Target, a thermonuclease family protein from Sphingomonadaceae: MSSCHAIDGDTLRCGEERIRLVGIDAPELPGHCRPGRMCAPGDPYAATSGLSDMVRSTMPIQRYGVDKYGRTIAALEGTQGDLSCAQLRDGNAIYKPQWDDRLHVARTCPGAMKV

Starting design, a 75-residue minibinder: GKYIYKAFVLYDKITDELYLLLILLNDDDNFDYIFVEIKDKDITDEEVLELVKKIAKEKGISYDFKKDDIEFLKN

Here is the predicted structure of the unmutated complex.
């Protein structure tokens, strides 16, 4: 997967494709938390910057599907391994089991989930 | 109220630790989870089921599944 940059702490744009990282929820930038949604606590700028720092020019990808907003639900491998796992380890996201397709996050980094 | 939707036993081969992941669903179709370390690596399926029942009782969670609903994930 090429030409990726972070949009926020759990979403990237890679060319024309928007990638939503599997199994996690990062803090939303101001004004982006939809009414009635339970948005993750924390610093959205730190979460976005942390994700951006781990992006590689070419990243292995595993796609799981497309959400109702047209985003690809996927796992990407960055400079510190799986991006979902790295965001959890860094405290930049929380685990969301309903978004963890085939338990990718739980199978890859169970230790990151205990924090 | 809340009820257990799924239960998984997860093994982390780097740290050699076992975990129990309980996925909870409430009346509003919201998900939550309980994540607990299993210190006895030789735990049996029946002992895992008893641990799930104990946690459910302690947390006041509705419990309605059999040991066959427990999925063992070996990374």
């Amino acid at each position: 997967m090429s030409s990726c940059h972070a949009i926020d702490g759990d979403t990237l744009r890679c060319g024309e494709e928007r990638i939503r990282l599997v199994g996690i929820d990062a803090p939303e930038l101001p004004g982006h938390c939809r009414p009635g949604r339970m948005c993750a606590p924390g610093d959205p700028y730190a979460a976005t910057s942390g994700l951006s720092d781990m992006v590689r020019s070419t990243m292995p990808i595993q796609r799981y599907g497309v959400d109702k907003y047209g985003r690809t639900i996927a796992a990407l491998e960055g400079t510190q391994g799986d991006l979902s796992c790295a965001q959890l380890r860094d405290g930049n996201a929380i685990y969301k089991p309903q978004w963890d397709d085939r338990l990718h996050v739980a199978r890859t980094c169970p230790g990151a989930m205990k924090v | 109220g809340k009820y257990i939707y799924k239960a998984f036993v997860l093994y982390d081969k780097i740290t050699d630790e076992l975990y129990l992941l309980l996925i909870l669903l409430n009346d509003d179709d919201n998900f939550d989870y309980i994540f607990v370390e299993i210190k006895d690596k030789d735990i049996t399926d029946e002992e895992v089921l008893e641990l799930v029942k104990k946690i459910a009782k302690e947390k006041g969670i509705s419990y309605d599944f059999k040991k066959d609903d427990i999925e063992f994930l070996k990374n």

The site on the target combines helix residues (Arg89, Ala106, Arg107 and Pro110 through Met113) with loop residues (Tyr95, Pro97, Gln98, Leu103, Cys109, Lys114 and Val115). Every structure and binding outcome here is a computer prediction, with no laboratory measurement behind it.

All substitutions are in the binder. Each variant is compared with the parent sequence, the best design so far. At first that is the starting design, which the model cannot place reliably on the target.

## Variant 1

Problem: What does Leu21Ser + Phe31Leu, in strands 2 and 3, do?

Solution: The modelled interaction gets weaker. Both side chains shrink and one turns polar, perhaps costing hydrophobic surface, but neither design has a dependable pose to confirm this.

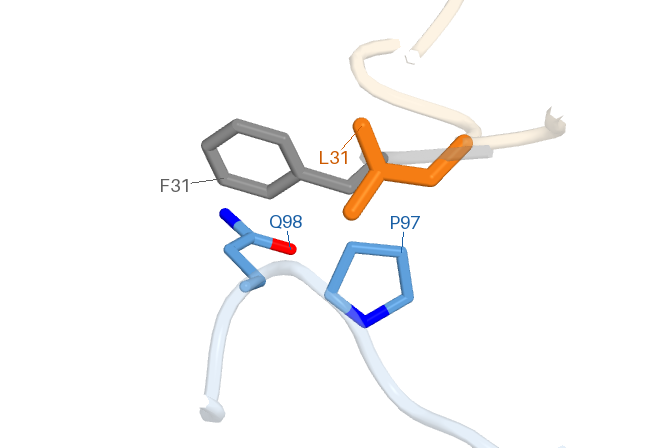
Phe31Leu near target Pro97 and Gln98, with the old side chain gray, the new one orange and target residues blue. Throughout, dashed lines are the polar contacts of just the one model drawn; a bond that most other predictions lack is treated as absent in the text.

## Variant 2

Problem: What happens with Leu73Ala, in strand 4?

Solution: Predicted binding hardly moves. With placement still uncertain, trimming leucine to a methyl group has no clear cost or benefit, and the parent sequence stays.

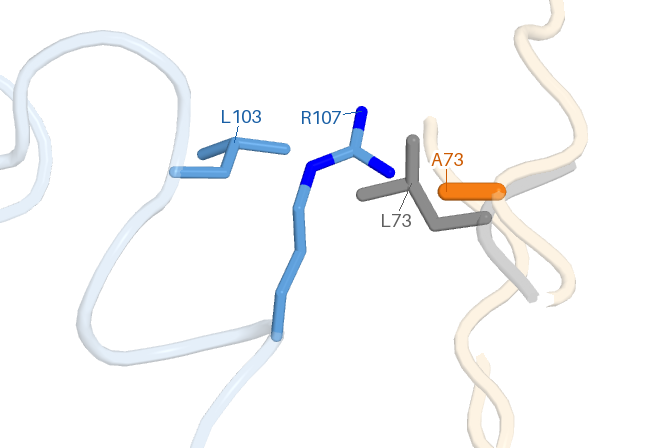
Leu73Ala with target Leu103 and Arg107.

## Variant 3

Problem: How does Phe8Trp + Tyr33Lys, in strands 1 and 3, fare?

Solution: This pair weakens the modelled interaction. One ring grows while another gives way to a flexible, charged chain. The pose remains unresolved, and either change could be responsible.

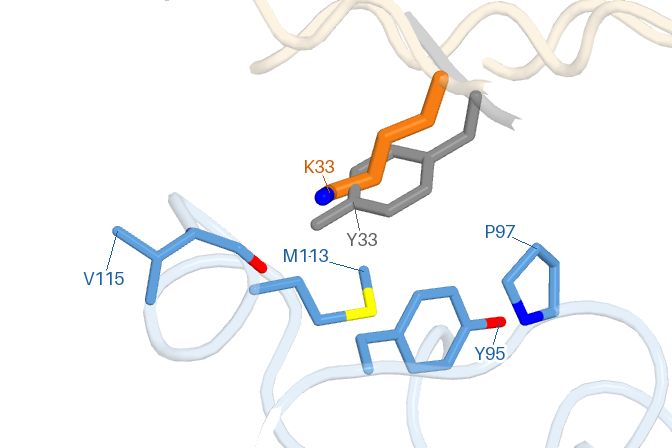
Tyr33Lys with target Tyr95, Pro97, Met113 and Val115.

## Variant 4

Problem: What follows from Phe31Leu + Tyr33Asp in strand 3, together with Asp45Pro in the helix?

Solution: The result is a weaker modelled interaction. Strand 3 loses aromatic rings, and proline can disturb a helix. No trustworthy contacts distinguish these possible causes.

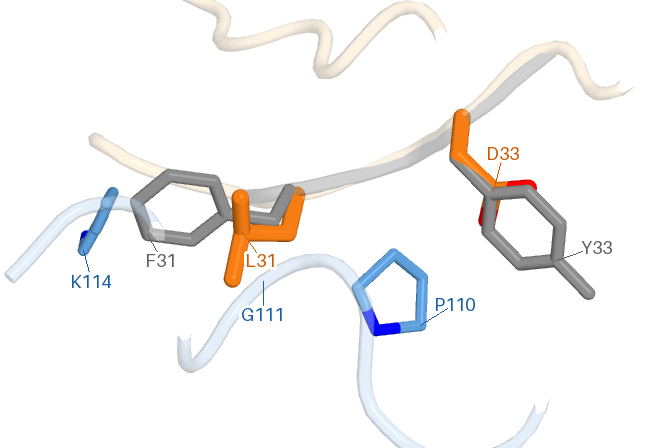
Tyr33Asp + Phe31Leu with target Pro110, Gly111 and Lys114, the old binder laid onto the new pose.

## Variant 5

Problem: What is the effect of Asp12Asn + Tyr19Glu, in strands 1 and 2?

Solution: Predicted binding weakens. In effect, a negative charge moves between strands and a ring disappears, but the binder's position is too uncertain to say which matters.

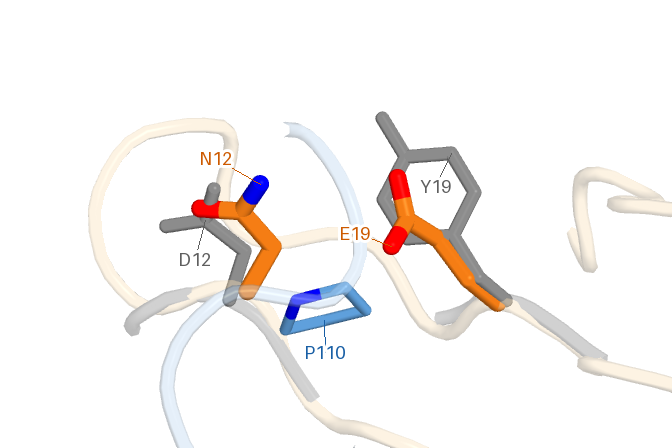
Tyr19Glu + Asp12Asn with target Pro110, the old binder overlaid on the new pose.

## Variant 6

Problem: What about Asp12Phe + Phe35Glu, in strands 1 and 3?

Solution: The modelled interaction loses strength. An acid and a ring trade places, barely changing the composition, so where each sits probably matters. There is still no reliable pose.

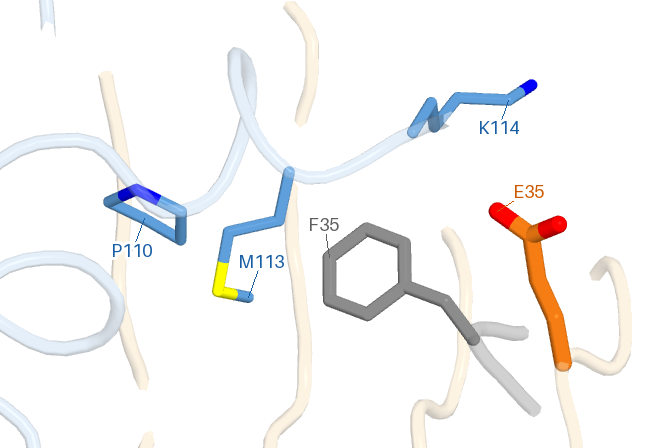
Phe35Glu with target Pro110, Met113 and Lys114.

## Variant 7

Problem: How does Leu21Asn + Leu73Met, in strands 2 and 4, compare?

Solution: It gives a weaker modelled interaction, again without a settled pose. Position 73 tolerated alanine, and both polar replacements of Leu21 appear in weaker variants. That casts suspicion on Asn21 without isolating it.

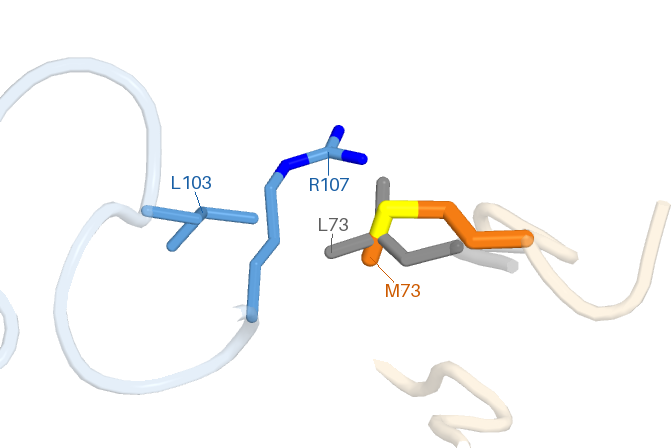
Leu73Met with target Leu103 and Arg107.

## Variant 8

Problem: What does Tyr33Gln, in strand 3, do alone?

Solution: The modelled interaction gets weaker, and here a single substitution is responsible. Glutamine can hydrogen bond but lacks tyrosine's broad, flat face. Although the pose is uncertain, a need for that ring would also fit the lysine and aspartate variants.

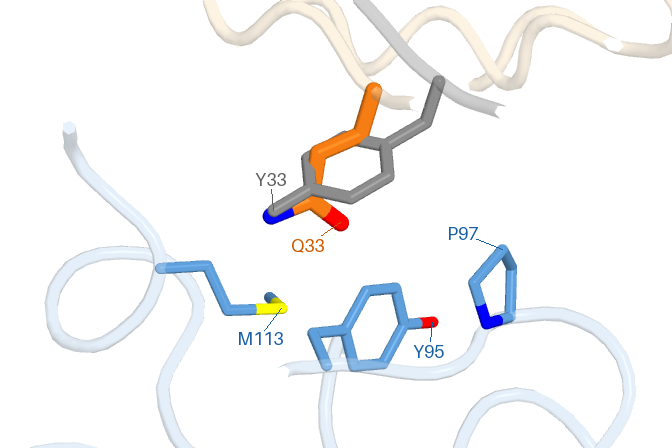
Tyr33Gln with target Tyr95, Pro97 and Met113.

## Variant 9

Problem: Does Asn75Gln, at the binder's C-terminus, matter?

Solution: The modelled interaction is essentially unchanged. The amide merely reaches one carbon farther, placement stays uncertain, and the substitution is not kept.

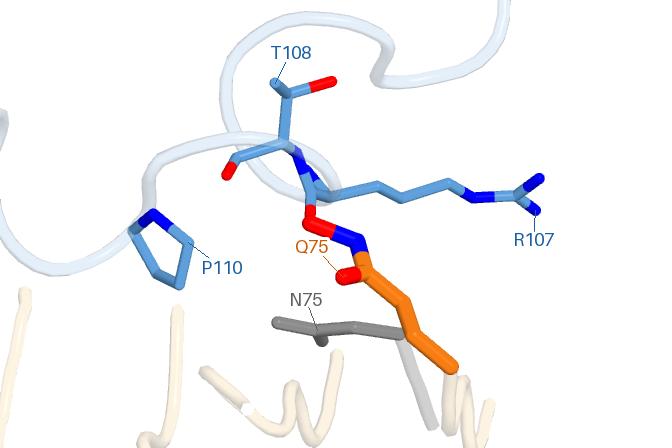
Asn75Gln with target Arg107, Thr108 and Pro110.

## Variant 10

Problem: What comes of Leu10Asp + Phe31Glu + Phe35Tyr, across strands 1 and 3?

Solution: Predicted binding declines. Acids are costly to bury, so putting them in place of hydrophobic residues may hurt, though no dependable contacts show this.

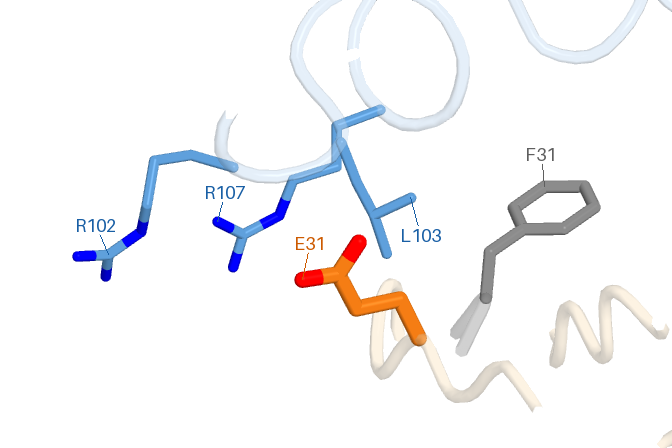
Phe31Glu with target Arg102, Leu103 and Arg107, the old binder laid onto the new pose.

## Variant 11

Problem: How does Asp12Trp + Ile23Met + Tyr33Leu, spanning strands 1 to 3, perform?

Solution: The modelled interaction weakens, and the pose stays unresolved. Added hydrophobic bulk at position 12 is not enough here, and losing Tyr33 is again a plausible cause. The starting design remains the parent sequence.

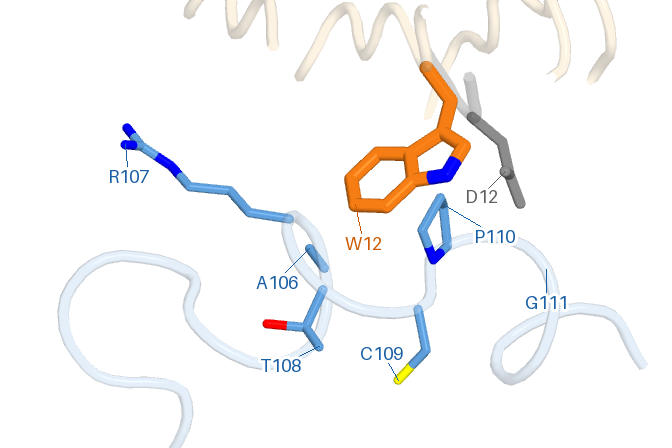
Asp12Trp with target Ala106, Arg107, Thr108, Cys109, Pro110 and Gly111.

## Variant 12

Problem: What results from Phe8Tyr + Tyr19Asn, in strands 1 and 2?

Solution: The modelled interaction gets stronger, and the binder now takes a credible pose. Tyr8 rests against target Leu103, while Asn19 only grazes target Pro110. A tyrosine ring can cover leucine while leaving its hydroxyl in water, which may help, but the two substitutions share the credit. Both enter the parent sequence.

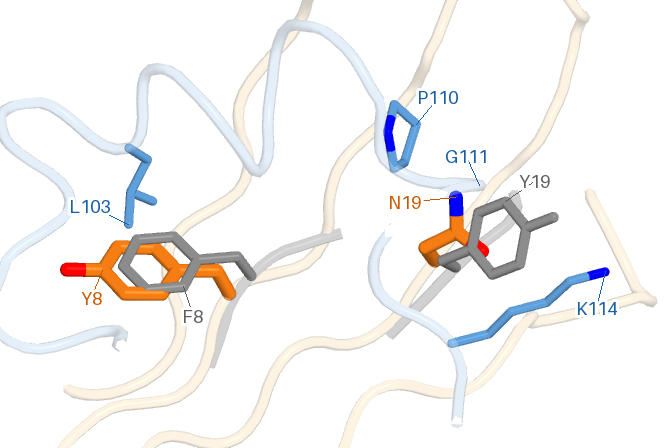
Tyr19Asn + Phe8Tyr with target Leu103, Pro110, Gly111 and Lys114.

## Variant 13

Problem: What does Tyr3Arg + Phe31Leu + Lys54Arg, in strand 1, strand 3 and the helix, change?

Solution: Predicted binding gets weaker, and the pose becomes unreliable. In the parent sequence, Phe31 lies against target Gln98, whereas Tyr3 and Lys54 make no lasting target contact. Losing the ring is the most direct explanation, though the other substitutions could act through the fold.

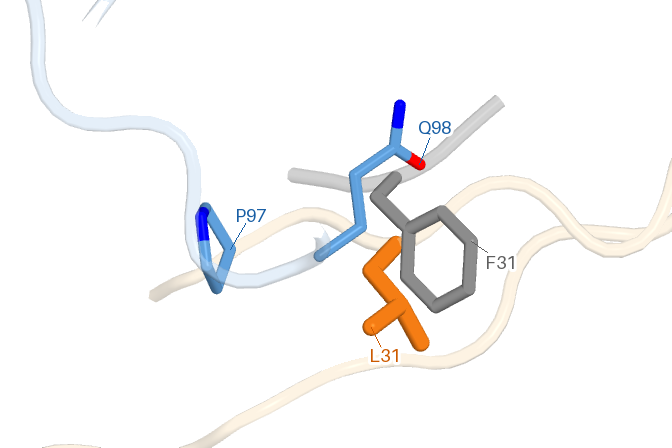
Phe31Leu with target Pro97 and Gln98.

## Variant 14

Problem: What happens with Leu10Phe + Asp32Glu + Phe35Trp, in strands 1 and 3?

Solution: The modelled interaction becomes much weaker, with no dependable pose left. Previously, Leu10 met target Ala106, Asp32 brushed target Pro97, and Phe35 nestled against target Pro110, Met113 and Lys114. All three side chains grow, so crowding is a reasonable guess.

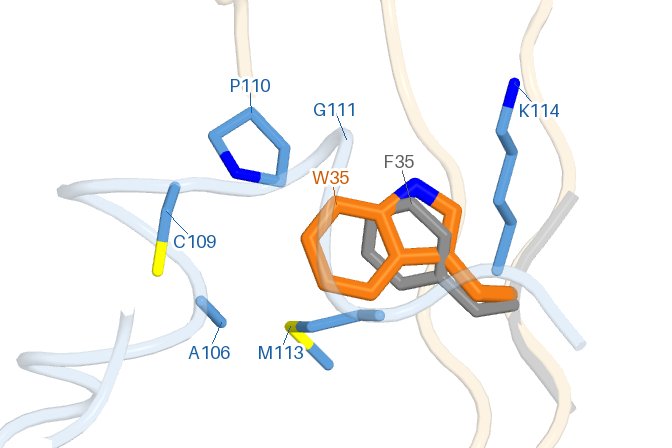
Phe35Trp with target Ala106, Cys109, Pro110, Gly111, Met113 and Lys114, the variant laid onto the earlier design's pose.

## Variant 15

Problem: What is the effect of Lys66Gly, in a binder loop?

Solution: It strengthens the modelled interaction and is carried forward. Neither lysine nor glycine holds a contact with the target, so local contacts do not explain the gain. Elsewhere, binder Glu37 forms a salt bridge with target Lys114, and binder Asp12 leaves target Pro110. Glycine's backbone freedom may let the binder settle differently.

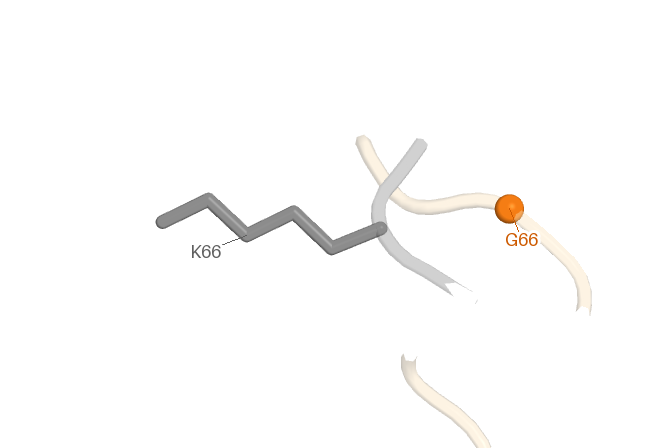
Lys66Gly, with no target residue close enough to draw.

## Variant 16

Problem: How does Glu17Lys + Asn19Tyr + Phe31Leu, in strands 2 and 3, fare?

Solution: The modelled interaction gets weaker. Glu17 had a salt bridge with target Lys114, and Lys17 has no steady partner.

Packing actually spreads. Asn19 only skimmed target Pro110 and Lys114, whereas Tyr19 lies against Pro110 and Gly111. Leu31 keeps Phe31's contact with target Gln98 and adds Pro97, and binder Leu10 and Asp12 reach target Pro110. The charge reversal plausibly outweighs this, although Phe31Leu has accompanied a decline every time too.

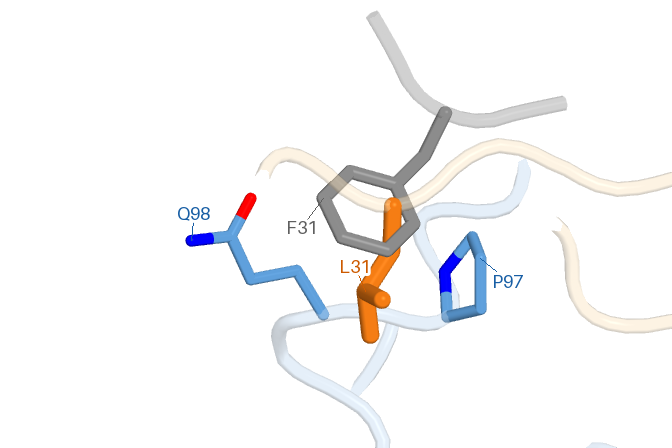
Phe31Leu with target Pro97 and Gln98.

## Variant 17

Problem: What follows from Asn19Tyr + Phe35Leu + Leu73Tyr, across strands 2 to 4?

Solution: The modelled interaction gets much stronger, and all three are kept. Replacing asparagine's light touch, Tyr19 covers target Pro110, Gly111 and Lys114 and hydrogen bonds to that lysine. Leu35 retains phenylalanine's contacts with target Met113 and Lys114 but gives up Pro110. Tyr73 presses against target Leu103 and Arg107, which leucine only brushed.

Binder Leu10 also gains target Arg107 and Pro110, and binder Asp12 regains Pro110, while Glu37 loses its salt bridge. The smaller Leu35 may leave room for its neighbors, but no substitution is isolated. Tyr19 was also present in the starting design and variant 16, so its value probably depends on its surroundings.

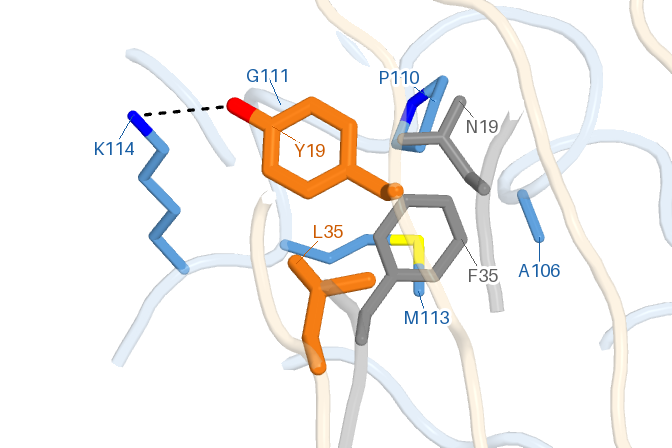
Phe35Leu + Asn19Tyr with target Ala106, Pro110, Gly111, Met113 and Lys114.

## What the target wants

Variant 17 is the best design overall, with a confidently modelled interface and much stronger predicted binding than the start. Its net changes are Phe8Tyr + Phe35Leu + Lys66Gly + Leu73Tyr, with Tyr19 restored.

Final sequence: GKYIYKAYVLYDKITDELYLLLILLNDDDNFDYILVEIKDKDITDEEVLELVKKIAKEKGISYDFGKDDIEFYKN

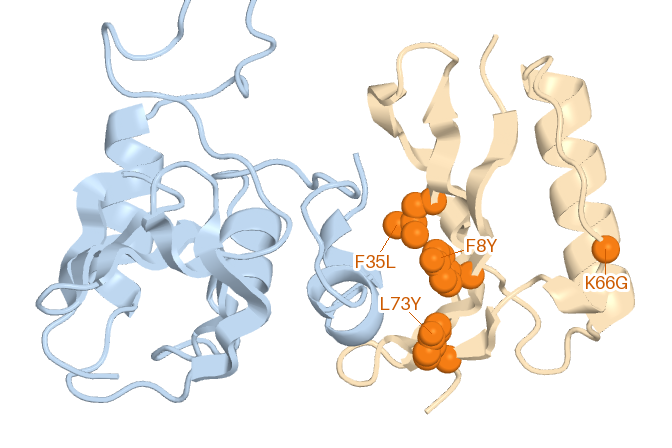
The final complex, with the target pale blue, the binder pale orange and side chains that differ from the start as orange spheres.

The predictions favor a sheet face of aromatic and medium-sized hydrophobic side chains. Binder Tyr8 and Tyr73 share target Leu103, with Tyr73 extending to Arg107. Binder Leu10 fits against target Ala106, Arg107 and Pro110. Binder Leu21 and Leu35 meet target Met113, Ile23 meets target Pro97, and Phe31 meets target Gln98. Binder Tyr33 has the clearest individual support: it spans target Tyr95, Pro97 and Met113 and hydrogen bonds to the Met113 backbone.

Polar partners complete the favored pattern. Target Lys114 takes a salt bridge from binder Glu17 and a hydrogen bond from Tyr19, while binder Asp12 hydrogen bonds to the backbone of target Gly111. Away from the interface, glycine is preferred to lysine at binder position 66.

The predictions argue against losing binder Tyr33. More tentatively, since these changes came in combinations, they disfavor replacing Asp12 or Phe31, a positive charge at 17, polar residues at 21, and acids or extra bulk at 10 and 35.